# Designing a minibinder against TsaE

The target is TsaE, a tRNA threonylcarbamoyladenosine biosynthesis protein, here from a marine sediment metagenome. Its site combines hydrophobic side chains on strands and helices with acidic groups and exposed backbone.

Target sequence: MDIFKKNFIISTSEQETLNLAEKIAKLIKPGDVISINGELGTGKTCFVKGLAKGMGISQIITSPSFIILKIYHNKIPLYHFDVYRLDKLFQLEDIGFNQFQYGDGVTVIEWGDKIGELLSFDHLQVIFSYYENKKRKIKIVPHGESWVKKIKNIEFNN

Starting binder, 64 residues: LEELYRELAMLEEEARGYDAMILRAKREGASQEYLIALRERRVDVGLSIIFLKKVIKEAERAAQ

Computed backbone of the complex, before any changes:
Amino acid sequence: MDIFKKNFIISTSEQETLNLAEKIAKLIKPGDVISINGELGTGKTCFVKGLAKGMGISQIITSPSFIILKIYHNKIPLYHFDVYRLDKLFQLEDIGFNQFQYGDGVTVIEWGDKIGELLSFDHLQVIFSYYENKKRKIKIVPHGESWVKKIKNIEFNN
Amino acid sequence: LEELYRELAMLEEEARGYDAMILRAKREGASQEYLIALRERRVDVGLSIIFLKKVIKEAERAAQ
């Protein structure tokens, strides 16, 4: 399918990453899942900050780190996971992860490639990588018909 | 050691109880505030389970 010929964005600053996330936040509905992949320091938490801002969340966003999950209260609550420090995948079951994916809020998972098969079929995948001259390449991969339609409404030019 | 496993079983039962309460609350159209409160309690129980499993693992290693 050729509808996503250019499915990535080059971000030259934290502000450009924030702006992209704010655009995507306008498309968020309860039950949505966003998986964020990439090496340490590539901008994953910055993207979550932009999502939160676009959702109207005023709380300070920090990576959950050791606690794995932070819940931010909002009209549509934000369930912010960071699975970097997981020893075992079944610890997500102990937290009750599956109930978040089809729930009343938005689930955002940093390091979401670690949980592959536990992700819902219908989710947005955001992949960060380093790019020349301290830039970032941000690849946007919709999964499922709902996200494919949503992403068509986003202009990927900064 | 036996006491730790008993405590774990109680926490796991508590987690299942919150899971059922969340499902019921969603089905009955409960307020978002109530749902979030249940989810926060469920997460707290889950974190306790993770911590206790680590304690049990250490106790088992010490008993070798």
């Amino acid at each position: 399918m050729d509808i996503f010929k250019k499915n990535f964005i080059i971000s030259t600053s934290e502000q450009e990453t924030l702006n992209l996330a704010e655009k995507i936040a306008k498309l968020i509905k309860p039950g949505d899942v966003i998986s964020i992949n990439g090496e340490l320091g590539t901008g994953k938490t910055c993207f979550v900050k932009g999502l939160a801002k676009g959702m109207g969340i005023s709380q300070i966003i920090t990576s959950p780190s050791f606690i794995i999950l932070k819940i931010y209260h909002n009209k549509i609550p934000l369930y912010h996971f960071d699975v970097y420090r997981l020893d075992k995948l079944f610890q997500l079951e102990d937290i009750g992860f599956n109930q978040f994916q089809y729930g009343d809020g938005v689930t955002v998972i940093e390091w979401g490639d670690k949980i592959g098969e536990l992700l819902s079929f219908d989710h947005l995948q955001v992949i960060f990588s380093y790019y020349e001259n301290k830039k970032r390449k941000i690849k946007i991969v919709p999964h499922g018909e709902s996200w494919v339609k949503k992403i068509k409404n986003i202009e990927f030019n900064n | 050691l036996e006491e730790l496993y008993r405590e774990l079983a109680m926490l796991e039962e508590e987690a299942r109880g919150y899971d059922a309460m969340i499902l019921r609350a969603k089905r009955e159209g409960a307020s978002q505030e109530y749902l979030i409160a249940l989810r926060e309690r469920r997460v707290d129980v889950g974190l306790s389970i993770i911590f206790l499993k680590k304690v049990i693992k250490e106790a088992e290693r010490a008993a070798q």

The binder's second helix lies across target L69, Y79, I95 and F100, while its first helix reaches target Q99 and Y102. All structures and binding outcomes here are computed predictions rather than measurements.

## The binder's helices around target D94 and Q99

Binder R42 hydrogen-bonds to the backbone of target D94, and K54 grazes target D87 and Q91. What is the expected effect of R42M+K54Q?

It is expected to diminish binding greatly. The variant has no reliable placement, possibly because methionine cannot supply arginine's hydrogen bond.

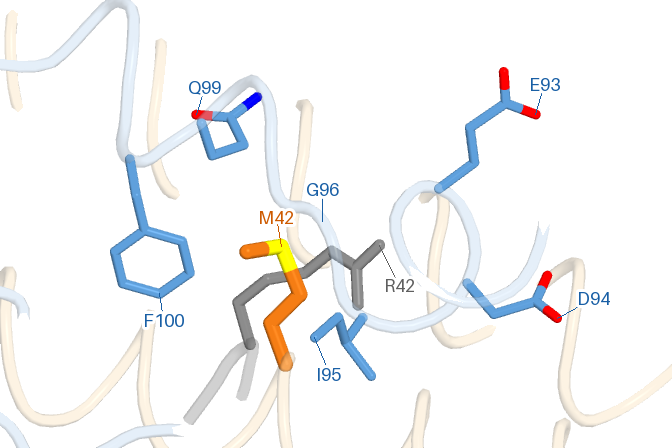
R42M is shown with the old side chain gray, the new one orange, and target residues including D94 and I95 blue. These views use one predicted model apiece and draw its polar contacts as dashes; only those that persist from model to model count as bonds in the text.

Binder K26 hydrogen-bonds to the backbone of target Y102, and K53 forms a salt bridge with target D94. Is binding diminished by K26R+K53R?

No, predicted binding is enhanced, and this becomes the current lead. Both contacts persist. Arginine's longer reach and broader charged group may serve them better, though neither mutation can be credited alone.

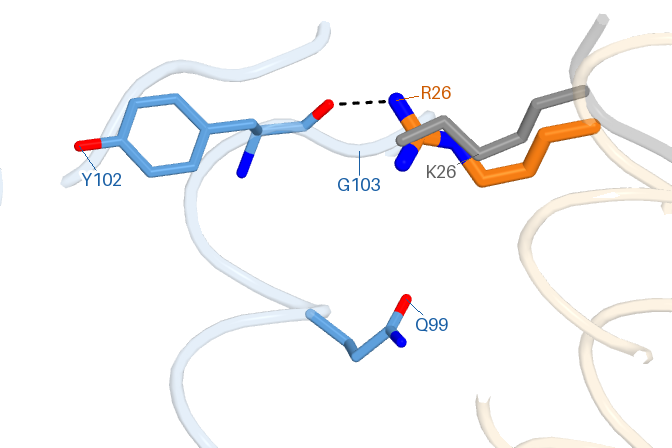
K26R is shown beside target Q99, Y102 and G103.

Binder R42 now bonds to the backbone of target E93 and D94 and rests against I95, while R53 pairs with target D94. How would R42N+R53Y change engagement?

It sharply weakens predicted engagement, leaving no dependable bound arrangement. Removing positive charge beside an acidic stretch is a plausible cause.

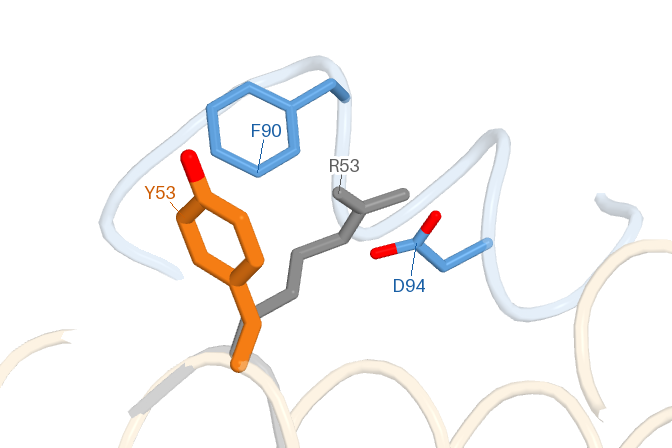
R53Y is laid onto the earlier design's pose near target F90 and D94.

Binder L35 brushes target D104, and I50 sits against target Q91 and D94. Is complex formation favoured or disfavoured by L35F+I50P?

It is strongly disfavoured in the prediction, with no clear docking. Proline lacks a backbone amide hydrogen and probably disrupts the second helix.

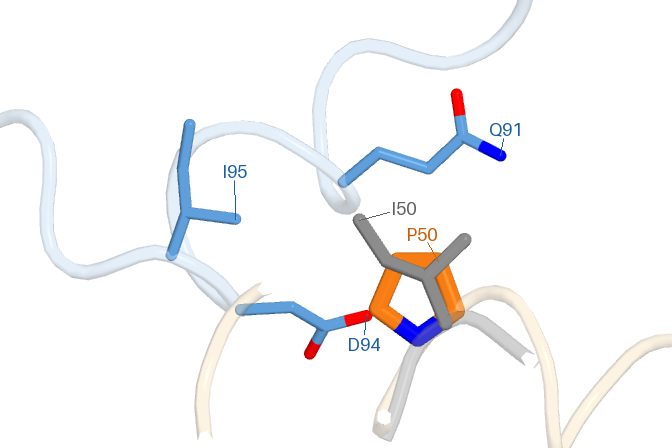
I50P is laid onto the earlier design's pose beside target Q91, D94 and I95.

Binder D19 touches target Q99, and R26 bonds to the backbone of target Y102. Would D19H+R26M give a better binder?

No, a worse one is predicted. H19 makes no lasting contact and M26 only skims target G103. A new salt bridge from binder K54 to target D87 apparently cannot offset the first helix's lost grip.

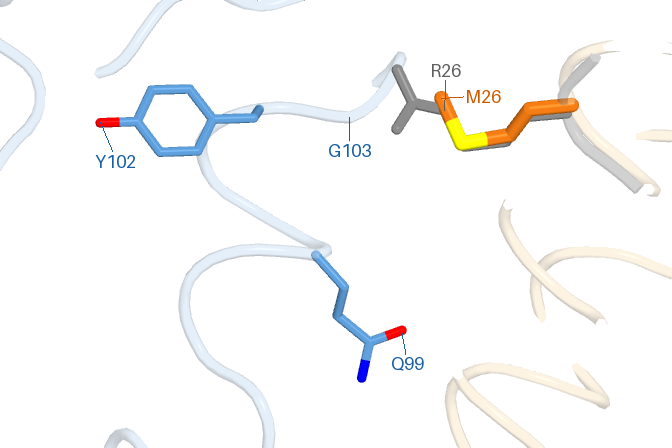
R26M is shown beside target Q99, Y102 and G103.

Binder R42 holds the backbone of target E93 and D94, and I49 leans on target D94. What should R42F+I49F do to binding?

It is expected to diminish it greatly, and no convincing complex emerges. Phenylalanine cannot replace arginine's hydrogen bonds, and bulky rings may suit this polar patch poorly.

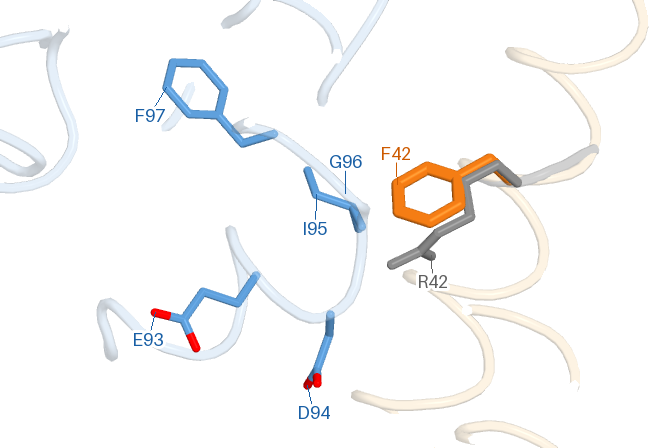
R42F is laid onto the earlier design's pose near target E93, D94 and I95.

## The hydrophobic centre and its borders

Binder V43 nestles against target F100, and R53 pairs with target D94. Is binding diminished by V43W+R53H?

Yes, predicted binding falls steeply, and the binder's position is uncertain. Tryptophan may overcrowd the centre, while the shorter, mostly neutral histidine is a poor salt-bridge partner.

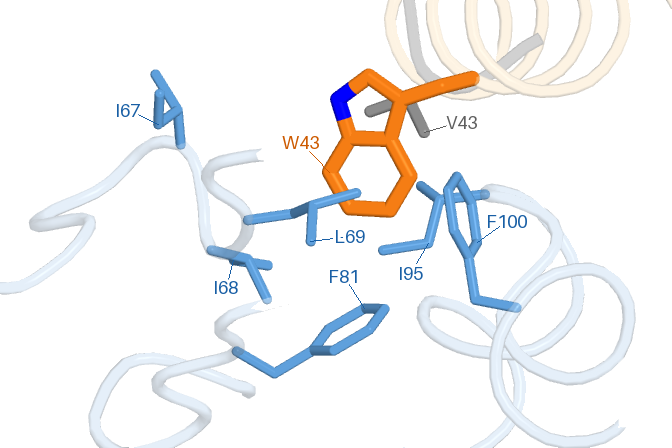
V43W is shown among target L69, F81, I95 and F100.

Binder R39 lies against target Y79 and F100, hydrogen-bonds to Y79 and the Q99 backbone, and pairs with D104. Binder G46 just reaches target D94 and I95. How would R39L+G46R change engagement?

Modelled engagement weakens greatly, with no trustworthy placement. Arginine may not fit where glycine lets the helix approach closely, though this trial cannot separate the mutations.

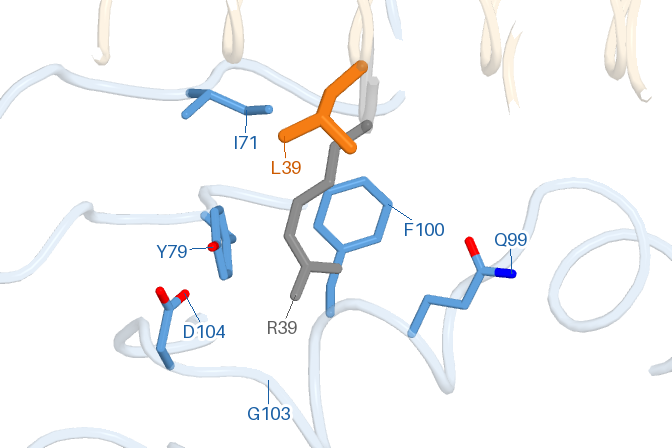
R39L is shown near target Y79, Q99, F100 and D104.

Binder Q32 bonds to the backbone of target N74 and K75 and touches P77, while R53 pairs with target D94. Does Q32W+R53Q favour complex formation?

No, it is predicted to disfavour it strongly. W32 rests on target N74 and K75 without those bonds, and Q53 only grazes target F90 and D94. Binder V43 shifts from target F100 to I95, and binder I36 from target I71 to P77. Losing polar anchors at both ends of the helix may explain the result.

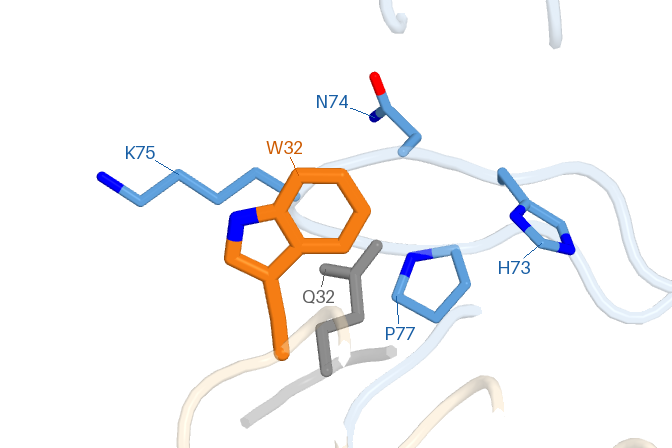
Q32W is shown beside target H73, N74, K75 and P77.

Binder L23 skims target Q99, and I50 contacts target Q91 and D94. Would L23F+I50K give a better binder?

No, a far worse one is predicted, without a settled binding mode. Despite the nearby acid, position 50 may need a compact nonpolar side chain.

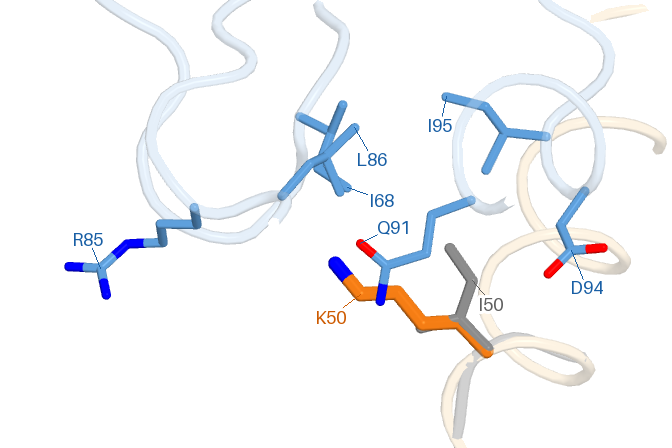
I50K is laid onto the earlier design's pose near target L86, Q91 and D94.

Binder Q32 holds the backbone of target N74 and K75, and I36 covers target I71 and H73. What is the expected effect of Q32D+I36A?

Binding is expected to drop greatly, and the contacts cannot be read reliably. Aspartate's inability to donate hydrogen bonds and alanine's small surface could both contribute.

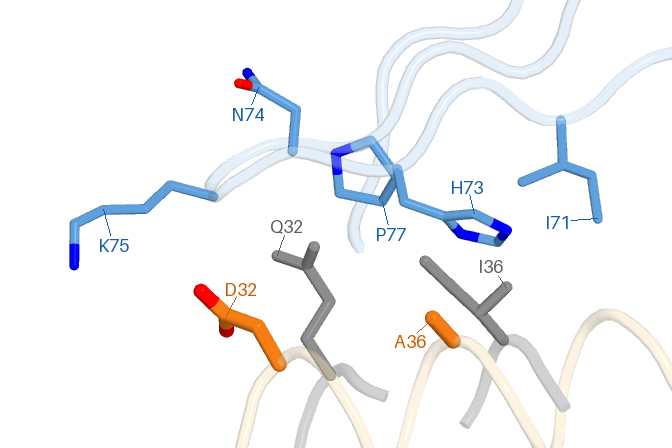
Q32D+I36A is shown with target I71, H73, N74 and K75.

Binder R39 contacts target Y79, Q99, F100 and D104, and R42 bonds to the backbone of target E93 and D94. Is binding diminished by R39L+R42N?

Yes, severely in the prediction, which finds no firm arrangement. Asparagine may be too short to reach that backbone, consistent with the other R42 replacements, although none is tested alone.

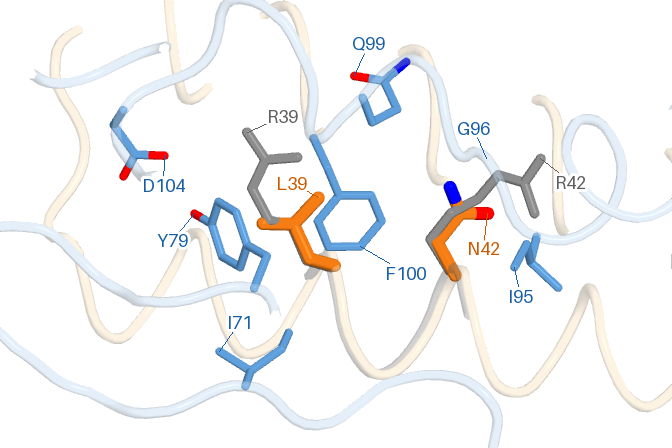
R39L+R42N is shown with target Y79, I95, F100 and D104.

Binder L23 lightly touches target Q99, and I36 rests on target I71 and H73. How would L23Q+I36Q change engagement?

It greatly weakens computed engagement, leaving the placement unresolved. Polar glutamine probably substitutes poorly for isoleucine's hydrophobic contact.

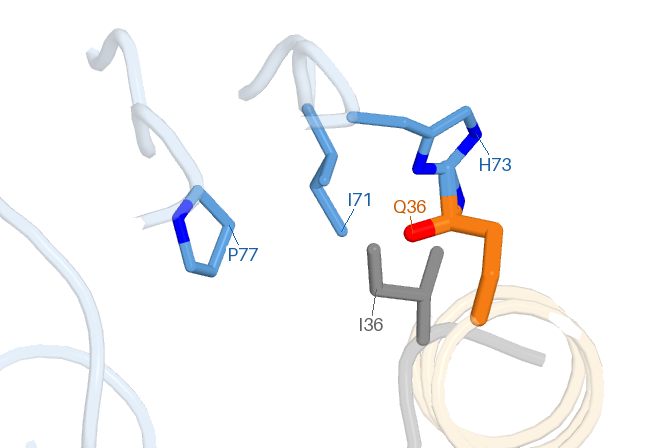
I36Q is shown beside target I71, H73 and P77.

## Along the second helix, from target H73 to Q91

Binder E40 grazes target I71, and I50 meets target Q91 and D94. Is complex formation favoured or disfavoured by E40Q+I50V?

It is predicted to be favoured, and both mutations join the current lead. Q40 brushes target L69 and I71, V50 keeps isoleucine's partners, and binder V43 gains contact with target F81. Removing a charge beside hydrophobic residues, trimming position 50, or both may let the helix seat better.

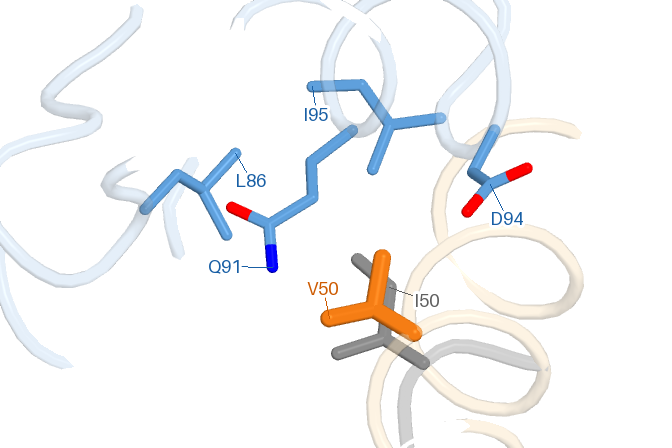
I50V is shown among target L86, Q91, D94 and I95.

Binder Q32 bonds to the backbone of target N74 and touches P77, while I36 covers target I71 and H73. Would Q32V+I36Y give a better binder?

No, a much worse one is predicted. Y36 keeps the same partners, but V32 touches target H73 and loses the backbone bond. Binder R39 loses target F100, and binder R42 its bond to target E93, suggesting a disturbance along the helix.

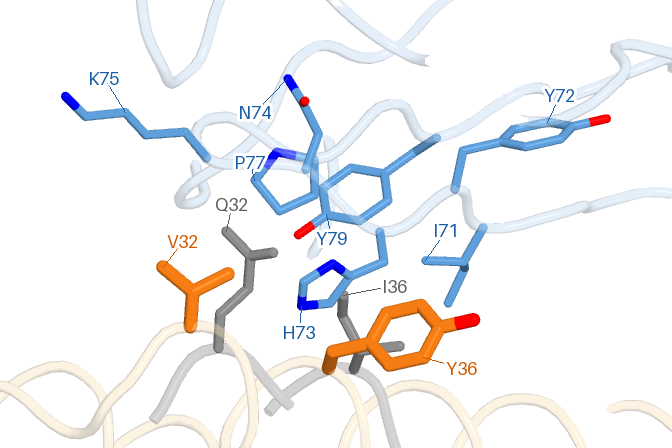
Q32V+I36Y is shown with target I71, H73, N74 and P77.

Binder R39 lies against target Y79 and F100 and pairs with D104, while binder F51 has no consistent contact. What is the expected effect of R39L+F51D?

It is expected to enhance binding, and this becomes the current lead. L39 keeps the aromatic contacts, and D51 forms a salt bridge with target R85. Binder I22 and R26 gain contacts with target Q99, as R26 releases target Y102. Position 39 apparently can manage without charge, so the earlier R39L losses may stem from G46R and R42N, unless D51 is compensating here.

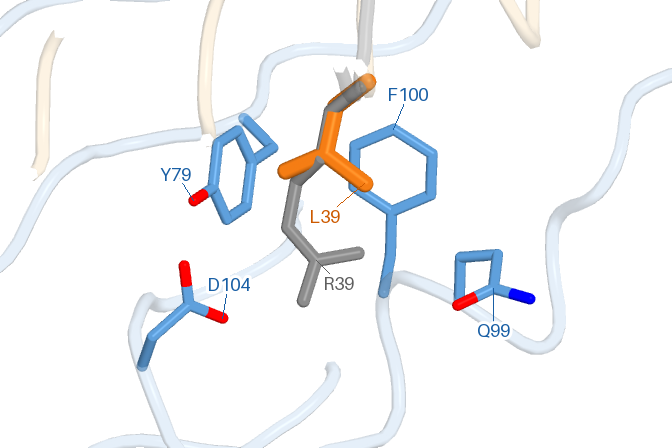
R39L is shown with target Y79, Q99, F100 and D104.

Binder E12 makes no lasting contact, and I36 covers target I71 and H73. Is binding diminished by E12Q+I36Y?

Yes, predicted binding is diminished. Q12 remains unengaged, while Y36 moves onto target P77. Binder Q32 loses target N74 and P77, and binder R26 loses a salt bridge with target D104. The larger ring probably displaces Q32 from the loop.

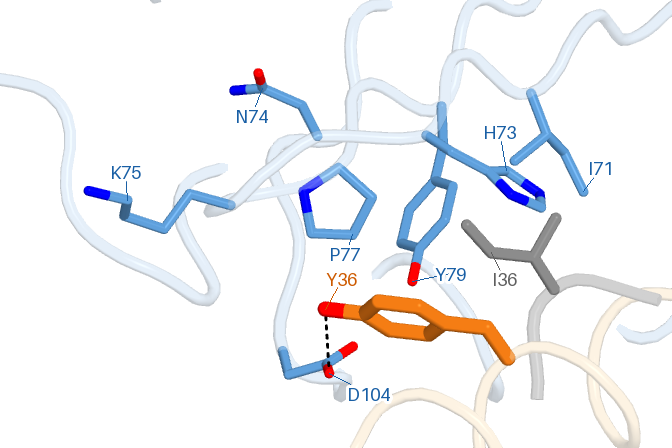
I36Y is shown near target I71, H73, N74 and P77.

## The whole interface

The best design carries K26R+R39L+E40Q+I50V+F51D+K53R. It is predicted to bind far better than the start, with a confidently modelled interface.

Final sequence: LEELYRELAMLEEEARGYDAMILRARREGASQEYLIALLQRRVDVGLSIVDLRKVIKEAERAAQ

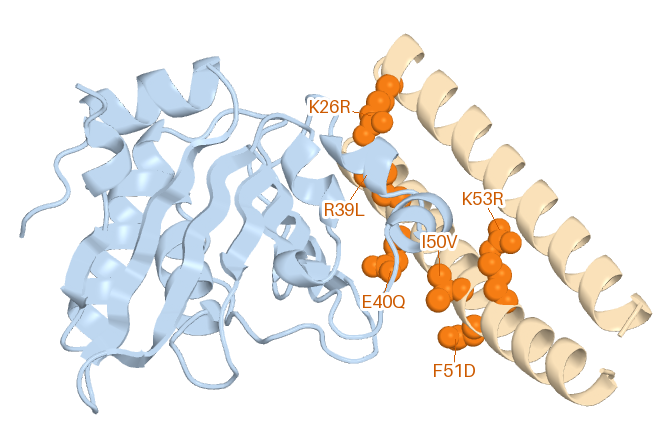
The final complex shows the target in pale blue, the binder in pale orange, and side chains changed from the start as orange spheres.

What does this target want from a binder? The predictions favour a helix with modestly sized hydrophobic side chains: I36 on target I71 and H73, L39 on target Y79 and F100, V43 on target L69, F81 and F100, L47 on target I68 and R85, and V50 on target L86, Q91 and D94. Neutral glutamine suits binder position 40.

Around that face, they favour polar anchors: Q32 for the backbone of target N74, R42 for the backbone of target E93 and D94, R53 for target D94, D51 for target R85, and R26 for target Q99 and D104.

They disfavour variants that replace binder Q32, I36, R42 or R53, add bulk at 43 or 46, or put proline or lysine at 50. Because every trial changes a pair of residues, these single-position preferences remain inferences.